Interviewer: The target is a DUF3800 domain-containing protein from Kutzneria, possibly just one domain of it.

Target sequence: MIGPVSVHVFVDESRRGATYFLAASHMQPDKLGRTRTALRSLCLGGQRRIHFKDEGCARRREIIARLECLGLRVAMYTSQEPGELARENCLRGLVADLVEANARRLVLESRASGDRLDLRVLRTAMGHHARRTGLVYEHLRPHEEPLLWVPDAVAWCFGGGGDWRRRVAKLVVRCVDTDLL

Starting binder sequence: VKISEEEKRRLRRVYRRVMRLFFAAQGLTFTPEEEDEGIDFQIEYYEKNGIYSYRALREFLLERR

This is the structural model for those sequences.
Amino acid sequence: MIGPVSVHVFVDESRRGATYFLAASHMQPDKLGRTRTALRSLCLGGQRRIHFKDEGCARRREIIARLECLGLRVAMYTSQEPGELARENCLRGLVADLVEANARRLVLESRASGDRLDLRVLRTAMGHHARRTGLVYEHLRPHEEPLLWVPDAVAWCFGGGGDWRRRVAKLVVRCVDTDLL
Amino acid sequence: VKISEEEKRRLRRVYRRVMRLFFAAQGLTFTPEEEDEGIDFQIEYYEKNGIYSYRALREFLLERR
Repeated sequence: MIGPVSVHVFVDESRRGATYFLAASHMQPDKLGRTRTALRSLCLGGQRRIHFKDEGCARRREIIARLECLGLRVAMYTSQEPGELARENCLRGLVADLVEANARRLVLESRASGDRLDLRVLRTAMGHHARRTGLVYEHLRPHEEPLLWVPDAVAWCFGGGGDWRRRVAKLVVRCVDTDLL
Repeated sequence: VKISEEEKRRLRRVYRRVMRLFFAAQGLTFTPEEEDEGIDFQIEYYEKNGIYSYRALREFLLERR
């Protein structure tokens, strides 16, 4: 469970084999600007965003080390279900955590037509608790919001297992299997 | 995995509501006693397995009925 302060949450996913991983990075509002600046400073000349899986191994290690220095906290949600059901399970688990944490803002990476599916799940999961939270959610593209690069990197590493998972272990403060059956 | 005593105290304060939120969306409700048992189960489960599991929690709670 992430702290009691009003937080902003940034989400991305990775599917590795049969397992779907949804990473949710939590950030206190007073650290957003500094963190964005730090993330943008990681871009090579001409890059407008970092796409972690496209980076070389030395760059990946450097990026992870820099994320650890920023004090980032990530929650992971997993599912073994096929297709969109896995994402739905993970979003339901995430929403329960966000409502308890009284989160203020949830940002997901835009996936075009899939955005409508996300909104349907989020609205349903918020259902009888929506009036209590004031949570605002939106879809943004990675070049619009550097904080989306964080869950991208962590989901890739965690989903990859082995050494990559060990490298992000300090960042991952919560891991939840969201399947019921 | 080892959960610090500070984190355990925090979990016991707040996880009841997280359980209620998650299970209510699934049409399930539990008594306060069941919730207390469920929280203790999840802490132990996480320390043993490194992951929280709603499937395991659901099975635990329903079997005790």

Designer: All the structures and binding outcomes here come from computation, not from measurement.

Interviewer: Should the first trial, Arg10→Met/Arg58→Ile in the binder, be considered a predicted gain of binding?

Designer: No, it is predicted to lose a lot of binding, and no reliable pose emerges. In the starting binder, Arg10 in helix 1 has little contact to lose, while Arg58 in helix 3 rests against the target's Leu180. Both changes remove a positive charge, and this trial can't separate their effects.

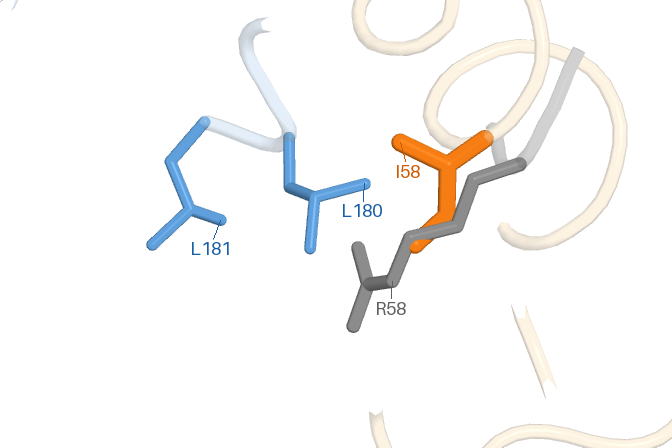
Arg58→Ile near target Leu180 and Leu181, with the old side chain gray, the new one orange and target residues blue. Here and below, any dashes link polar atoms that lie close in one sampled model; the text follows the consensus of the predictions, so the two can differ.

Interviewer: Is predicted binding better after Arg17→Tyr, or not?

Designer: Better, yes. Arg17 in helix 1 forms a salt bridge with target Glu100. Tyrosine instead lies against target Ala96, Val99 and His129 and hydrogen-bonds to the backbone of Ala125. A ring with a polar tip plausibly suits this largely nonpolar patch. The pose shifts too: binder Leu21 leaves Ala96 and Val99, and binder Arg10 pairs with target Asp97. This becomes the template, the design that further changes build on.

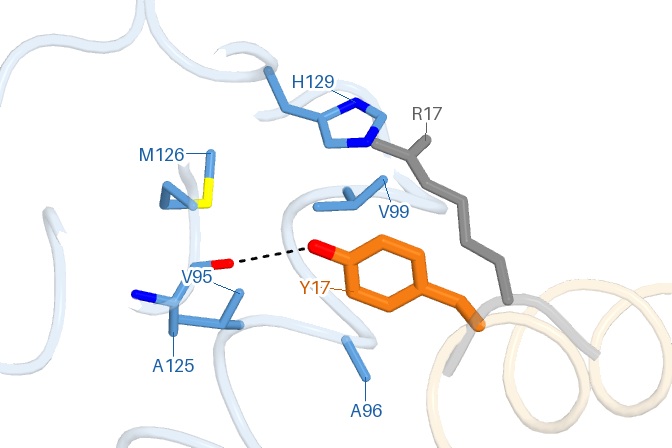
Arg17→Tyr with target Ala96, Val99, Ala125 and His129, the old binder laid onto the new pose.

Interviewer: I'm worried Arg58→Phe might wreck binding. Should I be?

Designer: Yes, binding is predicted to worsen sharply. In the template, Arg58 touches both Leu180 and Leu181 at the end of the target chain. Phenylalanine keeps only Leu181. A rigid ring may follow that tail less well than a long, flexible side chain, though so small a contact loss hardly explains the size of the drop.

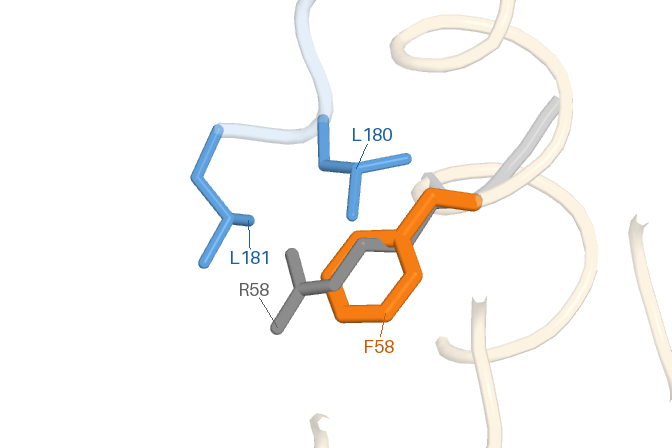
Arg58→Phe beside target Leu180 and Leu181.

Interviewer: Does Tyr54→Glu reduce the binder's predicted affinity for the target?

Designer: Yes, greatly, and the model can't place the binder with confidence. Tyr54 in helix 3 contacts target Gly93, Val176, Thr178 and Leu180, while its backbone hydrogen-bonds to Asp177. Glutamate probably fails because it replaces a broad ring with a negative charge, among nonpolar groups and near an aspartate.

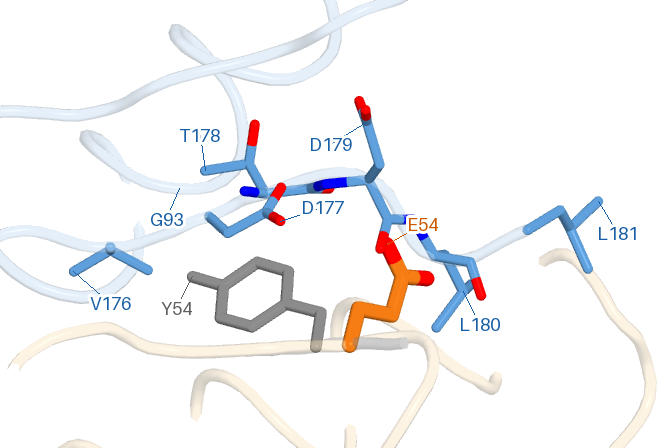
Tyr54→Glu laid onto the template's pose, with target Gly93, Val176, Asp177, Thr178 and Leu180.

Interviewer: Does Leu21→Ile/Tyr52→Arg count as a gain-of-binding variant?

Designer: No, the predicted loss is large, with no dependable pose. Binder Leu21 touches target Ala125. Tyr52, in a binder loop, lies against target Arg174 and Val176 and makes backbone hydrogen bonds with Cys175 and Asp177. An arginine there might be repelled by Arg174, but the change at 21 could also contribute.

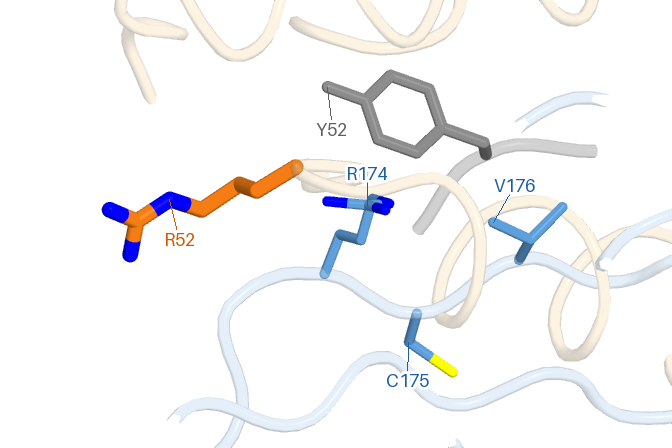
Tyr52→Arg laid onto the template's pose, with target Arg174, Cys175 and Val176.

Interviewer: Is binding expected to be better after Glu6→Tyr/Gln26→Pro, or not?

Designer: Not better. It's predicted to be much worse, and the pose becomes uncertain. Binder Glu6 has no lasting contact with the target, while Gln26 sits against target Leu180. Both are in helix 1, where proline would remove a backbone hydrogen-bond donor and could distort the helix. That is a plausible cause, but the two changes come together.

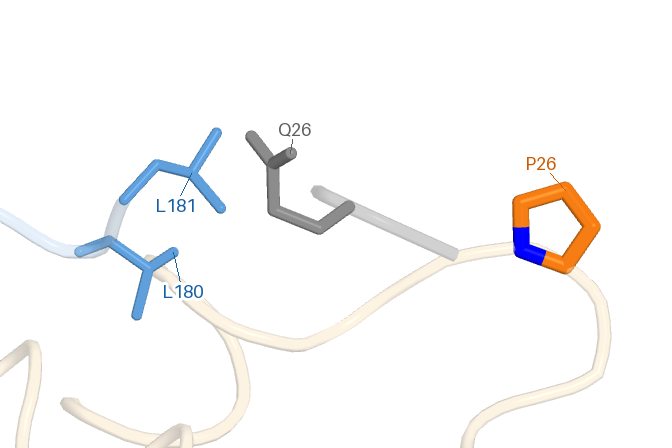
Gln26→Pro laid onto the template's pose, with target Leu180 and Leu181.

Interviewer: Should I worry that Arg58→Leu might damage binding?

Designer: Yes, predicted binding falls steeply, and no convincing complex forms. Leucine looks like a natural partner for target Leu180 and Leu181, which Arg58 touches, yet it fares badly, as phenylalanine does. Arginine's reach or charge seems to matter more than a nonpolar match.

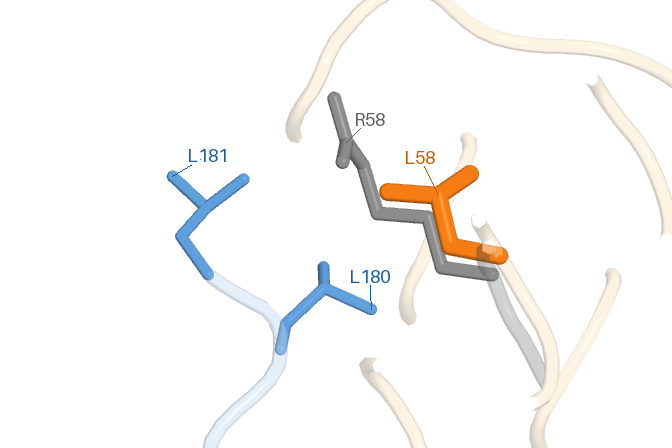
Arg58→Leu laid onto the template's pose, with target Leu180 and Leu181.

Interviewer: Does Phe22→Trp lower the computed affinity?

Designer: Yes, by a wide margin, leaving no trustworthy pose. Phe22 in helix 1 rests against target Arg92. Tryptophan keeps the aromatic character, but its larger double ring may not fit the space beside that target helix.

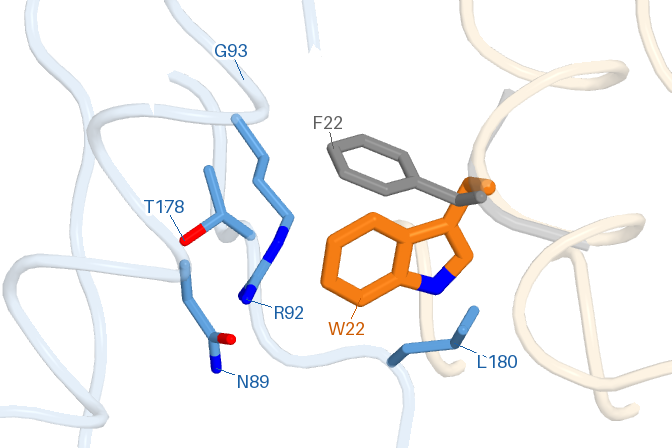
Phe22→Trp laid onto the template's pose, with target Asn89, Arg92, Gly93 and Leu180.

Interviewer: Should Tyr52→Ile be considered a gain-of-binding variant?

Designer: Yes, it is predicted to gain a great deal. Isoleucine gives up tyrosine's contact with target Arg174 but keeps Val176 and the backbone hydrogen bonds to Cys175 and Asp177. Its branched side chain favors an extended backbone, which may suit pairing with this target strand. Elsewhere, binder Phe22 reaches target Leu181, and Gln26 now hydrogen-bonds to the backbone of Leu180 and Leu181. This is the new template.

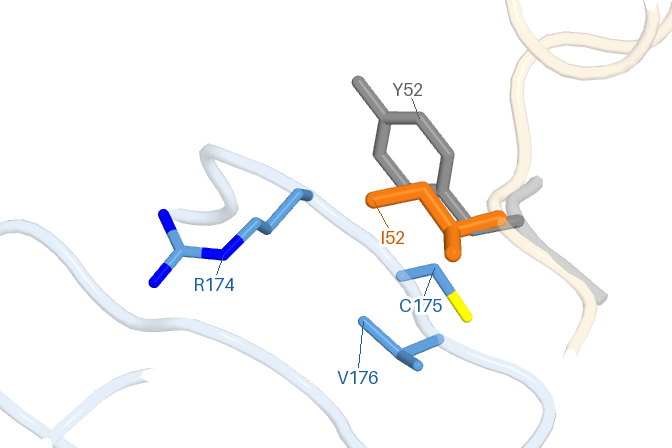
Tyr52→Ile beside target Arg174, Cys175 and Val176.

Interviewer: Does predicted binding improve with Tyr17→Arg/Ser53→Pro, or not?

Designer: It doesn't. It's far worse, with no settled pose. Restoring arginine removes the ring that lies against target Ala96, Val99 and His129 and bonds to Ala125. Proline removes the loop serine that hydrogen-bonds to target Asp177, and it constrains the backbone next to the strand pairing. Either could hurt.

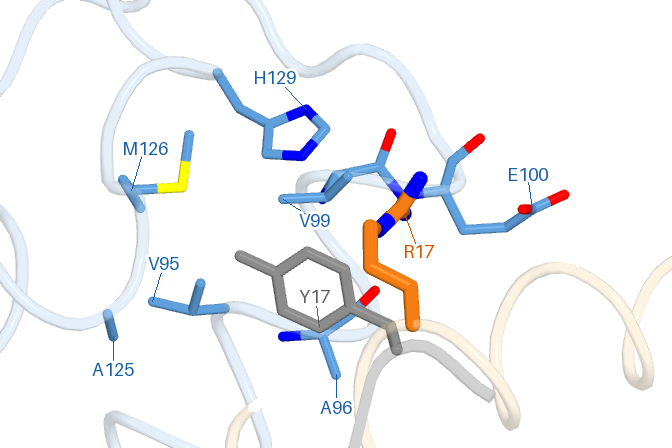
Tyr17→Arg laid onto the template's pose, with target Ala96, Val99, Glu100, Ala125 and His129.

Interviewer: I'm uneasy about Arg10→Gln/Ile51→Val. Could it spoil binding?

Designer: Yes, binding is predicted to be much weaker. Gln10 keeps arginine's contact with target Glu100 but loses its salt bridge to Asp97. In the loop, Val51 sits against target Cys175, which isoleucine only grazes. Binder Gln26 also loses its hydrogen bonds to the target's tail. Those lost polar contacts may matter, but I can't assign the drop to one change.

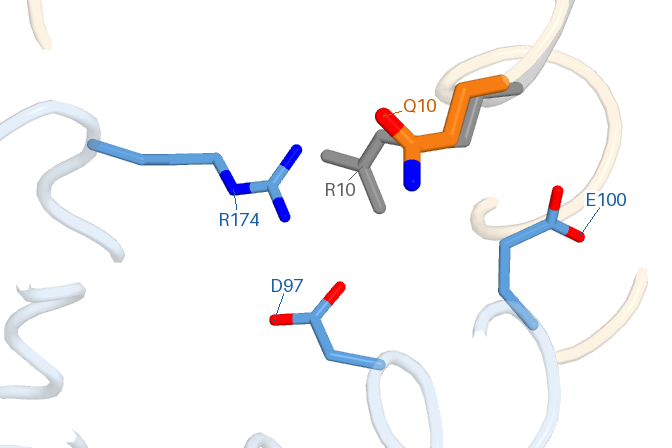
Arg10→Gln near target Asp97, Glu100 and Arg174.

Interviewer: Does Arg13→Gln/Phe22→Ile reduce the modelled affinity?

Designer: Yes, heavily. Arg13 in helix 1 has a salt bridge with target Glu100, which neutral glutamine only brushes. Ile22 keeps target Arg92 but trades Ala125 and Leu181 for Leu180, perhaps lacking the ring's span. Binder Arg10's salt bridge and Gln26's hydrogen bonds disappear too, so the losses are spread along the helix.

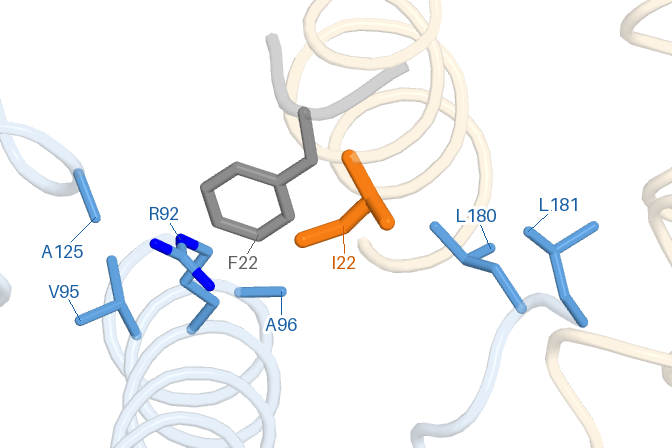
Phe22→Ile among target Arg92, Ala125, Leu180 and Leu181.

Interviewer: Would you call Phe22→Tyr/Tyr46→Leu a gain-of-binding variant?

Designer: No, it is expected to lose much of its binding, and the placement is unreliable. Phe22 sits among target Arg92, Ala125 and Leu181, where an added hydroxyl might be crowded or lack a partner. Tyr46 in helix 2 only skims target Val173 and Arg174, but replacing it could affect the binder's own fold. Neither explanation is tested separately.

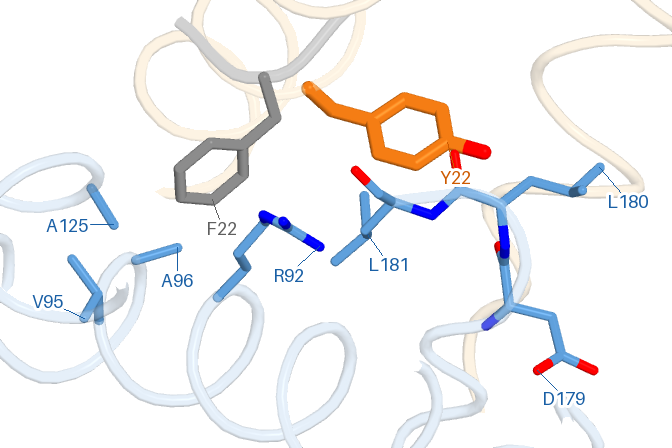
Phe22→Tyr laid onto the template's pose, with target Arg92, Ala96, Ala125 and Leu181.

Interviewer: Is predicted binding better after Arg10→Phe, or not?

Designer: Not better. It's far worse. The ring lies against target Glu100 and Ala101 and removes a positive charge from near Arg174, but the salt bridge to Asp97 goes. Further along, binder Phe22 loses target Ala125 and Leu181, and Gln26 loses its hydrogen bond to Leu180. That suggests helix 1 sits less well.

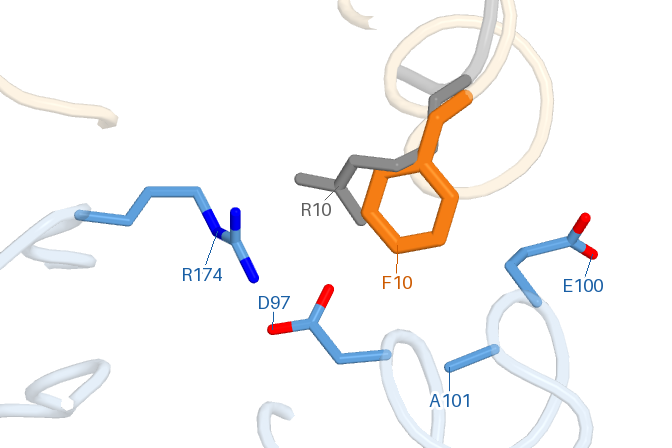
Arg10→Phe near target Asp97, Glu100, Ala101 and Arg174.

Interviewer: Should I be worried that Arg10→Phe/Leu21→Val might wreck binding?

Designer: No, it is predicted to enhance it. Phe10 now lies against target Asp97 as well as Glu100 and Ala101. Val21 just grazes target Ala125, where leucine has no steady contact. Binder Arg13 gains a hydrogen bond to the backbone of Glu100, Ile52 reaches target Arg174, and Phe22 and Gln26 keep their contacts.

Since Phe10 alone does badly, valine makes the difference in this pairing, perhaps because its smaller side chain lets helix 1 settle. What it would do alone is unknown. Both changes enter the template.

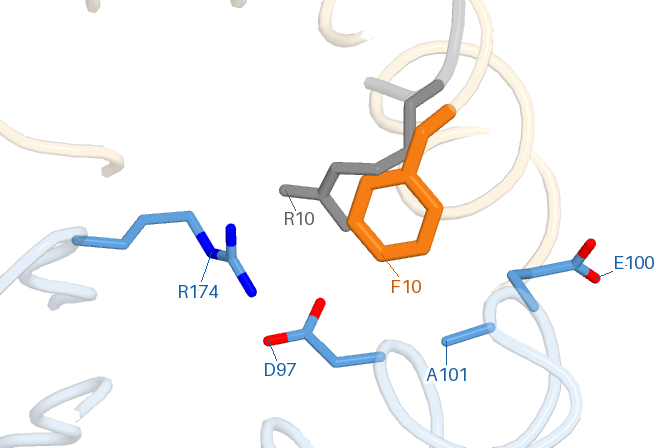
Arg10→Phe in the variant also carrying Leu21→Val, with target Asp97, Glu100, Ala101 and Arg174.

Interviewer: Does Arg58→Ile reduce this template's predicted affinity?

Designer: Yes, drastically, and no reliable pose remains. Arg58 touches only target Leu180 here, so the contacts don't explain a loss this large. As with leucine and phenylalanine, the missing charge or reach may be responsible, possibly through the binder's own structure.

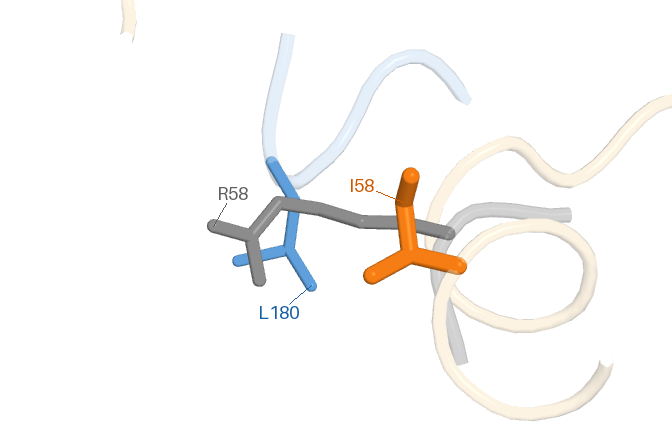
Arg58→Ile laid onto the template's pose, with target Leu180.

Interviewer: Which design comes out best overall?

Designer: The one carrying Arg10→Phe/Arg17→Tyr/Leu21→Val/Tyr52→Ile. It is predicted to bind far better than the start, with a confidently modelled interface.

Its sequence: VKISEEEKRFLRRVYRYVMRVFFAAQGLTFTPEEEDEGIDFQIEYYEKNGIISYRALREFLLERR

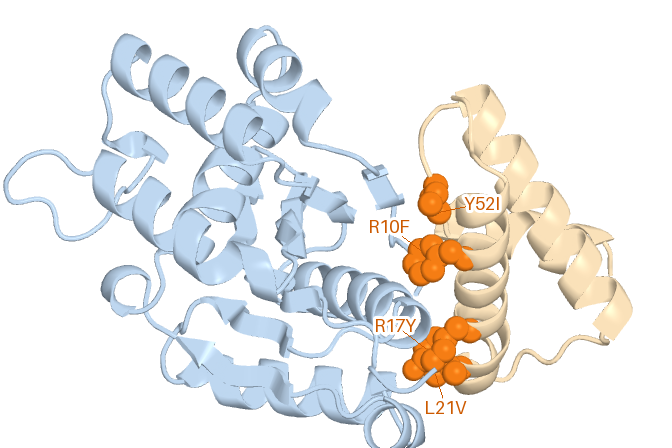
The whole final complex, with the target pale blue, the binder pale orange and the side chains that differ from the start as orange spheres.

Interviewer: So what does this target want from a binder?

Designer: The predictions favor a binder that holds two regions. Against the target's helices, they favor tyrosine at binder position 17, covering Ala96, Val99 and His129, and phenylalanine at 22, beside Arg92. Arg13 supplies a positive partner for target Glu100. Phenylalanine at 10 is favored only together with the smaller valine at 21.

Along the target's final strand and tail, they favor backbone pairing from binder positions 52, 54 and 55, with branched, nonpolar isoleucine at 52 and an aromatic ring at 54. The best design also keeps Ser53 bonded to target Asp177, Arg55 paired with Asp179, Gln26 bonded to the tail's backbone and Arg58 against Leu180.

The predictions argue against nonpolar replacements at 58, glutamate at 54 and a bulkier ring at 22. Proline at 26 or 53, arginine at 52, and isoleucine or tyrosine at 22 also look unfavorable, though each appears only alongside another change.